Designing a Small Helical Binder for RsfS

A tryptophan set in a strand, among other aromatic rings and a few acidic side chains, marked the site studied here on the ribosomal silencing factor RsfS from Desulfobulbaceae bacterium A2. All structures and binding outcomes below were computed, and none was measured.

Target sequence: MPPPGPPAPDPRQDSAALARLCVQAGEDAKALDCCILDLRGLVWYADYFVLMSGGSTRHVQGLTEAVEKALRAHGMKPRHREGQGDGHWVLLDCEDVVVHIFYRETREFYNLDGLWHDAPRLSLTAEDAGPAGTGA

Starting minibinder, 89 residues: NKIKEEYKKLLKEMLKILDEAIELAEEIEKSGKYDKKKEYLQKIKEGAKELKKILSDILKKDIKISKTKFIQYQHKAASFERMLKEIAQ

Backbone model:
Amino acid sequence: MPPPGPPAPDPRQDSAALARLCVQAGEDAKALDCCILDLRGLVWYADYFVLMSGGSTRHVQGLTEAVEKALRAHGMKPRHREGQGDGHWVLLDCEDVVVHIFYRETREFYNLDGLWHDAPRLSLTAEDAGPAGTGA
Amino acid sequence: NKIKEEYKKLLKEMLKILDEAIELAEEIEKSGKYDKKKEYLQKIKEGAKELKKILSDILKKDIKISKTKFIQYQHKAASFERMLKEIAQ
Repeated sequence: MPPPGPPAPDPRQDSAALARLCVQAGEDAKALDCCILDLRGLVWYADYFVLMSGGSTRHVQGLTEAVEKALRAHGMKPRHREGQGDGHWVLLDCEDVVVHIFYRETREFYNLDGLWHDAPRLSLTAEDAGPAGTGA
Repeated sequence: NKIKEEYKKLLKEMLKILDEAIELAEEIEKSGKYDKKKEYLQKIKEGAKELKKILSDILKKDIKISKTKFIQYQHKAASFERMLKEIAQ
């Protein structure tokens, strides 16, 4: 039986949809300063970085749980998690997407945003990819 | 083995970056040029020294590390170098 018309983006098969799923989970849990860095062609180990911040290390732990819950709801889990113990910089390896969940002051210190200044940003939702304005 | 060789090459480059960063931090300290934010400079130098020890052990003992740890170490090394170069300007 053939499938109905074109399917909606599936985070298990579309890395941009996966990045947006992670951002949405963070925003629902009140993450600060969310962005998606498009690293395709710049590094070999990921398509996208998702960056978000928590206002406390406890908030970072809550954001981590929120992202993992959203992944689980879609039948996924991170291959590996780093940094959960202290809540300053958590990394979730979701294969084509790597999620960075920072305590705000830690993000300011390491400044990954500045290190990747030249990387294109993916809009946080497909609908926000408008024709005008900056690509940021 | 080709991937392992590229991995070791990147670790050696990160160590070179960290050595240069530590030398620059020590030069800034001796000059007295950045006294107003001494704690910040010290935090960068201590972080670079700690990471250098970690990466040296990984390379010498041929330790496998996860993709997340590699990404974190790579970005820490790049950040320390950038921060020190900005201070030195």

The binder began with its third helix across the site. Its Ile71 lay against the target's Tyr45, Phe49, Leu91 and Val98, and its Gln72 and Lys76 rested on that tryptophan, Trp89. The binder's second helix met the target's Phe109. Each variant was built on the baseline, meaning the best design up to that point, and every mutation was in the binder.

Variant 1. Carrying I44R/Q72K, the binder was predicted to bind worse than the baseline. Arg44 leaned on the target's Phe109 as isoleucine had. Lys72 gained a hydrogen bond to the backbone of the target's Trp89 but left Leu91. Farther along, the binder's Phe80 and Met83 came away from Phe109, and Phe80 also from Tyr110. That loss of nonpolar packing may have outweighed the new bond, though neither mutation could be blamed individually.

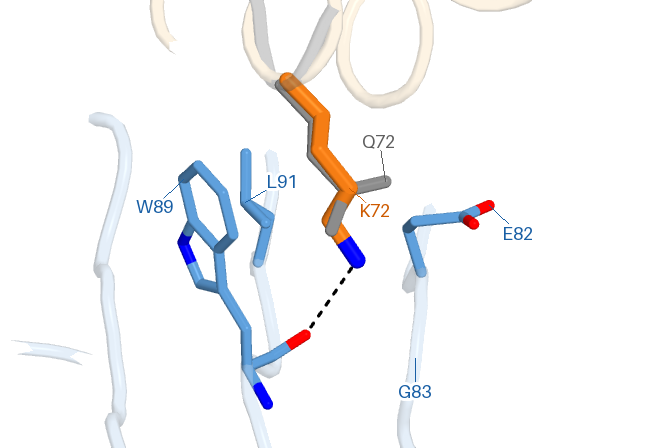
Q72K beside the target's Glu82, Trp89 and Leu91, with the old side chain gray, the new one orange and target residues blue. Here and below, any dashes link polar atoms that lie close in one sampled model; a bond that most other predictions lack is treated as absent in the text.

Variant 2. The set T68Y/I71W/H75N/M83Y fell far short of the baseline in predicted binding. No reliable placement on the target emerged. The binder's Thr68 and Ile71 had both lain against the target's Leu91, and His75 had reached Phe49, Leu112, Leu115 and Trp116. Large rings at 68 and 71 plausibly crowded this central surface, but the four changes could not be separated.

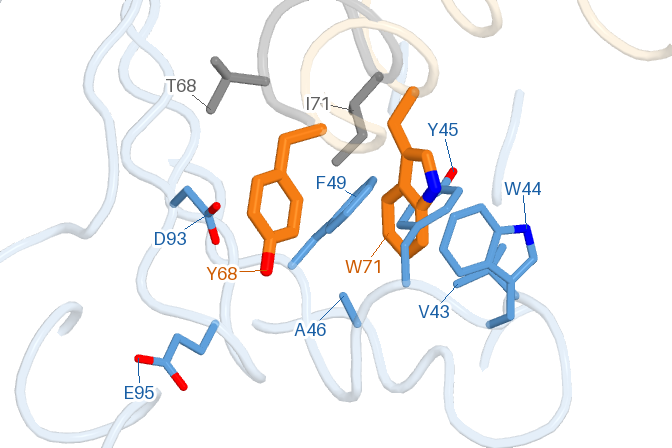
T68Y and I71W, with the variant laid onto the earlier design's pose, near the target's Tyr45, Phe49 and Asp93.

Variant 3. In silico, the affinity of K43V/K69R was on par with the baseline. Val43 kept the contact with the target's Phe109, and Arg69 added a salt bridge to the target's Glu82. An ion pair must compete with water, which may explain why this one brought no evident benefit. The starting design remained the baseline.

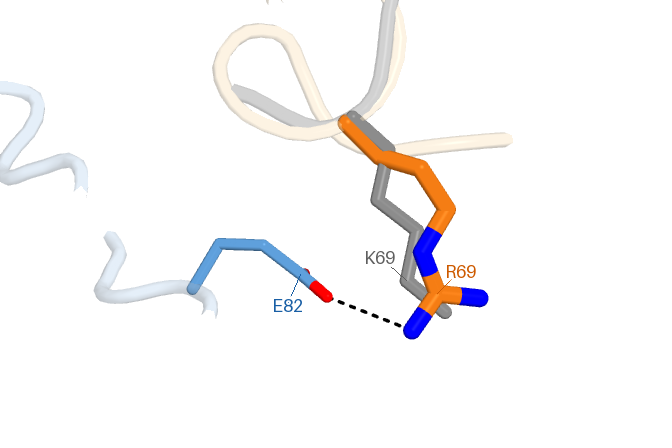
K69R next to the target's Glu82.

Variant 4. With S66T/Q72K, the binder was expected to bind better than the baseline. Thr66 touched the target's His80, as serine had. Lys72 retained glutamine's packing on the target's Trp89 and Leu91 while adding a salt bridge to Glu82 and a hydrogen bond to the Trp89 backbone. The binder's Thr68 and Lys69 also gained contacts with Glu82. Lysine's hydrocarbon stem and charged tip seemed suited to this spot, although Q72K had also been in variant 1 and could not take sole credit. Both mutations were carried forward.

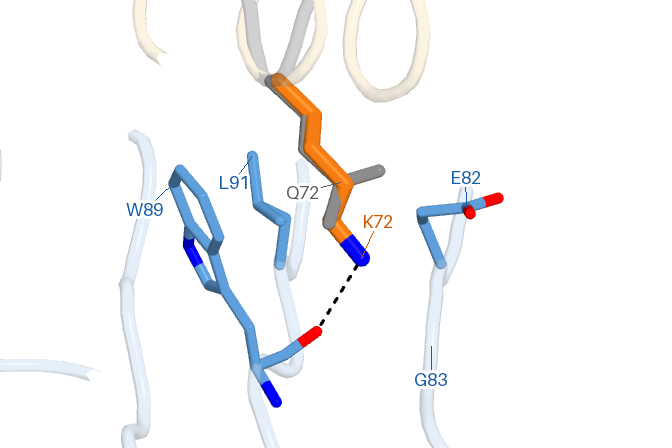
Q72K among the target's Glu82, Gly83, Trp89 and Leu91.

Variant 5. The pair L10A/S79E was predicted to underperform the new baseline by a wide margin. Ala10 lost leucine's contact with the target's Trp44. Glu79 lay against the target's Phe109 and Tyr110 but lacked serine's hydrogen bond to the Tyr110 backbone. The binder's Tyr40 and Lys43 left Phe109, and its Lys72 lost the salt bridge. A carboxylate cannot donate a hydrogen bond as a hydroxyl does, which may have contributed.

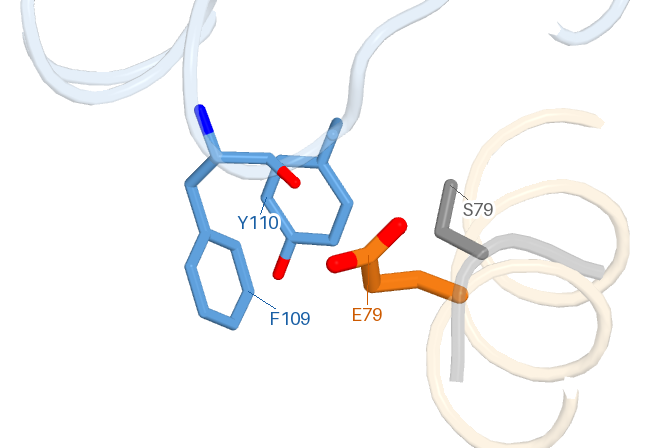
S79E beside the target's Phe109 and Tyr110.

Variant 6. The modelled affinity of K43Y/K67N/K72H/H75Y declined sharply from the baseline. Its position on the target was too uncertain to read. The mutations removed the lysines that had paired the binder's position 67 with the target's Asp93 and position 72 with Glu82, and put a larger ring at 75. Lost charge pairing and crowding were both possible causes.

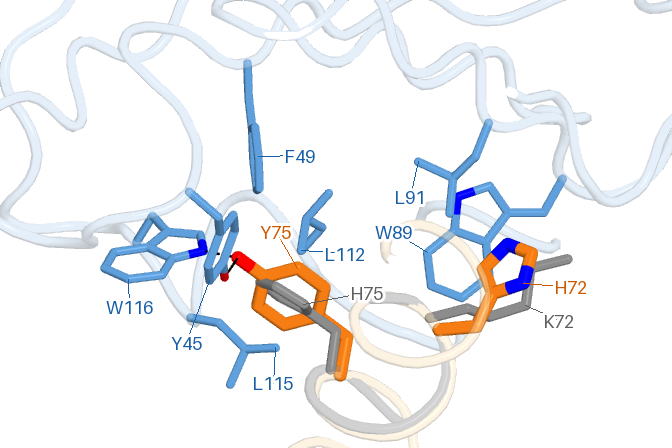
H75Y and K72H near the target's Phe49, Trp89, Leu91 and Trp116.

Variant 7. Carrying T68V alone, the binder was predicted to bind better than the baseline. Threonine had packed against the target's Glu82, Leu91 and Asp93, and valine kept these while also reaching His80 and Arg81. The two side chains have nearly the same shape, with a methyl replacing a hydroxyl. The gain therefore suggested that this spot preferred a nonpolar group, despite its charged neighbors. Val68 joined the baseline.

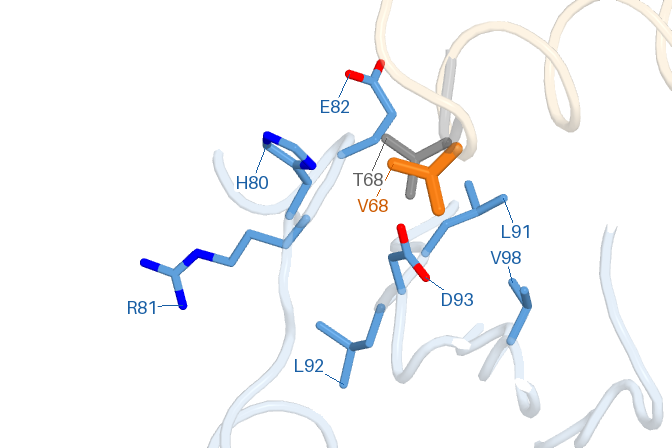
T68V against the target's His80, Arg81, Glu82, Leu91 and Asp93.

Variant 8. The combination L10E/K43E/I71L/K76R ranked far below the baseline in computed binding. Glu10 only grazed the target's Trp44, as leucine now did, and Glu43 and Arg76 kept their predecessors' partners. Leu71, however, lost the target's Leu91, and the binder's Lys72 lost its bridge to Glu82. Leucine branches farther from the backbone than isoleucine and may have fitted less well, though any of the four changes could have contributed.

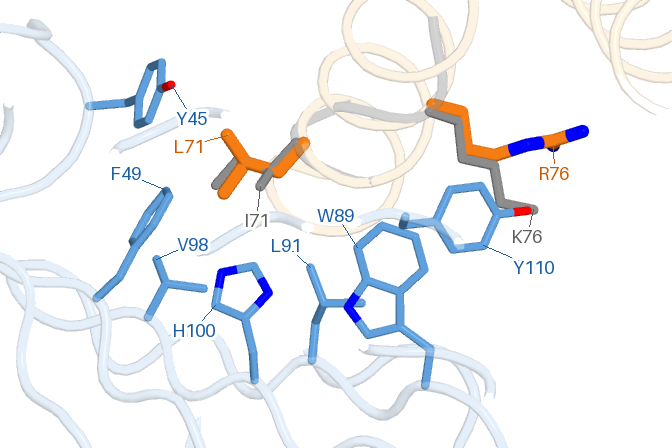
I71L and K76R with the target's Tyr45, Phe49, Trp89, Leu91 and Tyr110.

Variant 9. In silico, affinity for the target declined with I58K/I71V. The binder's position 58 made no lasting contact before or after. Val71, one carbon shorter than isoleucine, still met the target's Tyr45, Phe49 and Leu91 but no longer reached Val98. An underfilled hydrophobic patch was a reasonable explanation, although Lys58 might have disturbed the binder's own fold.

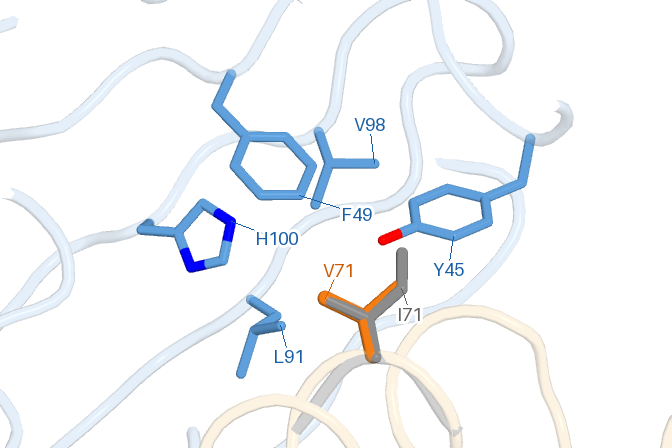
I71V facing the target's Tyr45, Phe49, Leu91 and Val98.

Variant 10. With R82Y, the binder was expected to bind about as well as the baseline. Arginine had packed on the target's Gly114 and Leu115 and hydrogen-bonded to the Gly114 backbone. Tyrosine kept only the Leu115 contact. Either the bond was worth little or the ring compensated for it. The baseline kept Arg82.

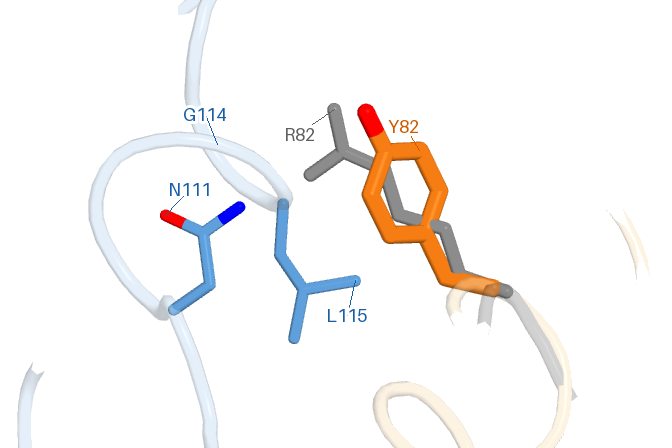
R82Y near the target's Asn111, Gly114 and Leu115.

Variant 11. The set Y7M/T66Y/F70R/S79R was predicted to trail the baseline badly. Met7 scarcely reached the target's Trp44, where tyrosine had packed, while Tyr66 stayed on His80. Arg70 lay against the target's Trp44 instead of Tyr45. Arg79 bonded to the backbone of the target's Phe109 instead of Tyr110, and the binder's Ile44 lost Phe109. The long arginines may have unsettled the helix's fit, but no single cause was isolated.

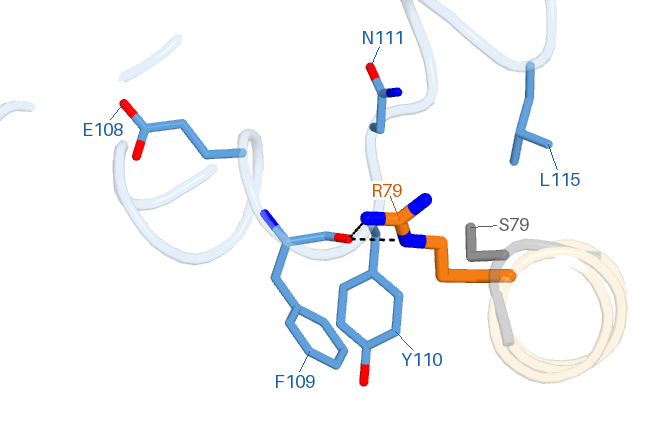
S79R beside the target's Phe109, Tyr110 and Asn111.

Variant 12. The computed affinity of K43R/S79A dropped below that of the baseline. Arg43 preserved the contact with the target's Phe109. Ala79 still touched the target's Tyr110 but had no hydroxyl to bond with its backbone. Since position 43 had accepted valine in variant 3, the missing hydroxyl was the likelier cause.

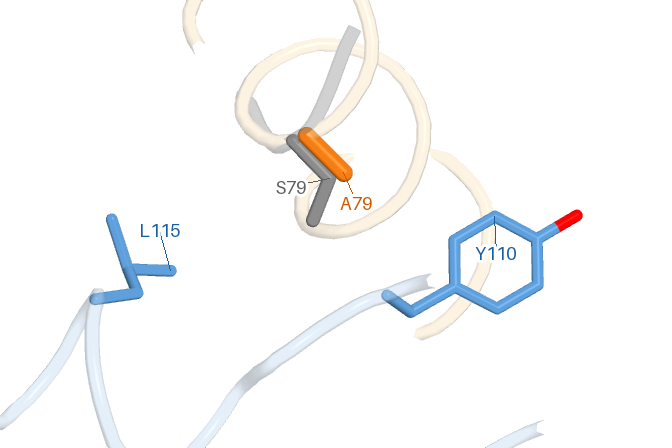
S79A with the target's Tyr110 and Leu115.

Variant 13. Carrying K76F, the binder was predicted to bind far worse than the baseline. Phenylalanine touched the target's Trp89 and Tyr110 just as lysine had, but the surrounding contacts shifted. The binder's Tyr40, Lys43 and Ile44 all left the target's Phe109, while its Ile3, Glu6 and Leu10 settled on Trp44. A rigid ring in place of a flexible, charged chain apparently tilted the binder, so aromatic neighbors did not guarantee a home for another aromatic residue.

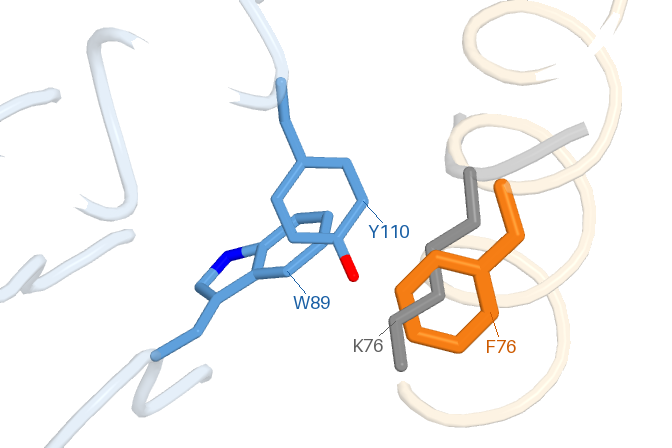
K76F alongside the target's Trp89 and Tyr110.

Variant 14. The mutations Y7R/V68R/I71E/F80M left predicted binding far behind the baseline. The complex could not be modelled with confidence. The binder's Val68 and Ile71 had shared the target's Leu91, while Tyr7 had met Trp44 and Phe80 had met Phe109 and Tyr110. Burying charges at 68 and 71 would be costly, a likely but unisolated reason for the decline.

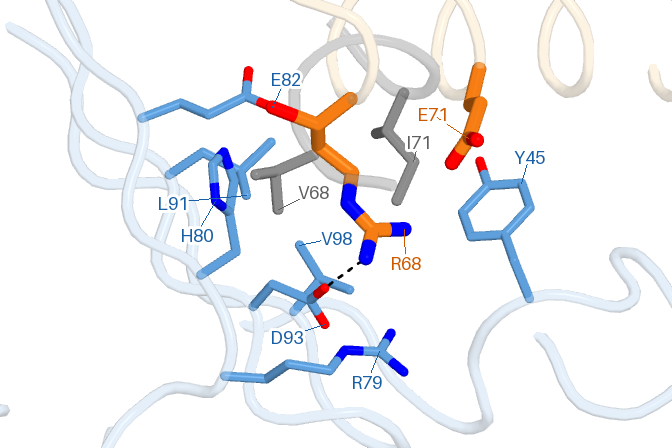
V68R and I71E near the target's Tyr45, Glu82, Leu91 and Asp93.

Variant 15. In silico, the affinity of L10I/K72E fell steeply relative to the baseline. Position 10 remained at the fringe of the target's Trp44. Glu72 still touched the target's Trp89 but gave up the backbone hydrogen bond and the Leu91 contact, and it placed a negative charge close to Glu82. Turning attraction into repulsion probably accounted for much of the loss.

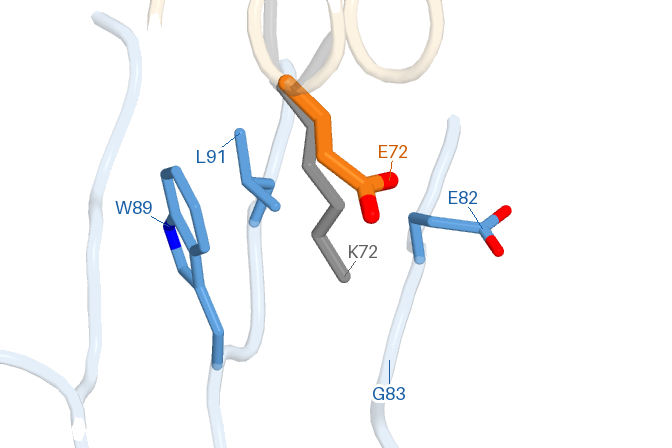
K72E beside the target's Glu82, Trp89 and Leu91.

Variant 16. With S79D/R82K, the binder was expected to bind much more weakly than the baseline. No dependable arrangement of the two proteins was found. The binder's Ser79 and Arg82 had bonded to the backbones of the target's Tyr110 and Gly114, respectively. Because variant 10 had lost the Gly114 bond without apparent cost, suspicion fell mainly on Asp79.

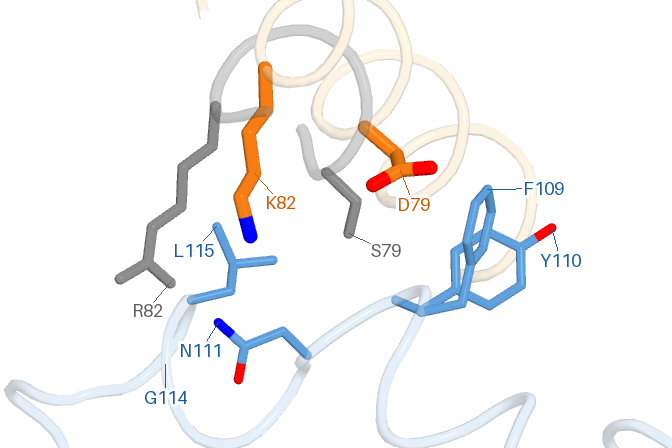
R82K and S79D near the target's Tyr110, Gly114 and Leu115.

Variant 17. The pair E46D/A48S matched the baseline in predicted binding. Both positions lay in the binder's second helix and had no sustained contact with the target, before or after. Modest changes away from the interface appeared to be tolerated, and neither was kept.

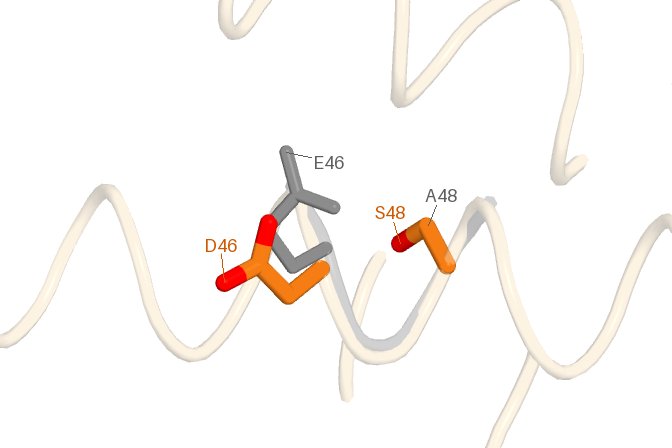
E46D and A48S, with no target residue close enough to be drawn.

Variant 18. The modelled affinity of I44R/H75S/R82Y/M83N improved over the baseline. Arg44 stayed on the target's Phe109 and added a hydrogen bond to its backbone. Asn83 traded methionine's Phe109 contact for hydrogen bonds to the target's Asn111 and Tyr110 backbone, and Tyr82 bonded to the Gly114 backbone. The smaller Ser75 kept the target's Trp89 and Leu112 but lost Phe49 and Trp116. The binder's Lys37 also paired with the target's Glu108, and its Phe70 reached Trp44. The new polar contacts may have outweighed the lost packing. Yet I44R had accompanied a decline and R82Y alone had been neutral, so the gain belonged to the set, which was carried forward whole.

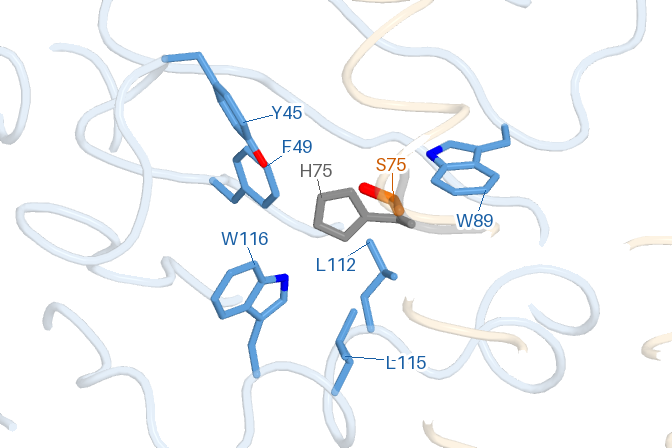
H75S among the target's Phe49, Trp89, Leu112 and Trp116.

Variant 18 was the best design overall, combining I44R/S66T/T68V/Q72K/H75S/R82Y/M83N. Its interface was modelled with confidence, and its predicted binding was far better than that of the starting design.

Final sequence: NKIKEEYKKLLKEMLKILDEAIELAEEIEKSGKYDKKKEYLQKRKEGAKELKKILSDILKKDIKITKVKFIKYQSKAASFEYNLKEIAQ

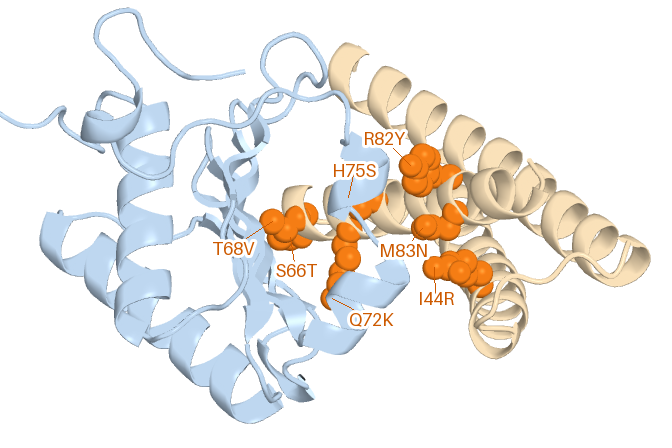
The whole final complex, with the target pale blue, the binder pale orange and side chains that differ from the start as orange spheres.

The predictions favored an interface carried by the binder's third helix. Its nonpolar center was a compact valine at 68 and an isoleucine at 71, together covering the target's Leu91 and its neighbors. Around them, lysines at 67 and 72 paired with the target's Asp93 and Glu82, and a flexible lysine at 76 lay on Trp89 and Tyr110. A serine at 79 supplied a small hydroxyl for the target's Tyr110 backbone. The binder's Tyr40, position 44 and Phe80 packed on the target's Phe109. In combination, the models also favored arginine at 44, serine at 75, tyrosine at 82 and asparagine at 83, most of them hydrogen-bonding to the target's backbone.

The predictions argued most directly against phenylalanine at binder position 76. With less certainty, since these changes came in groups, they disfavored an acid at 72, bulky or charged residues at 68, and every replacement tried for Ile71 or Ser79.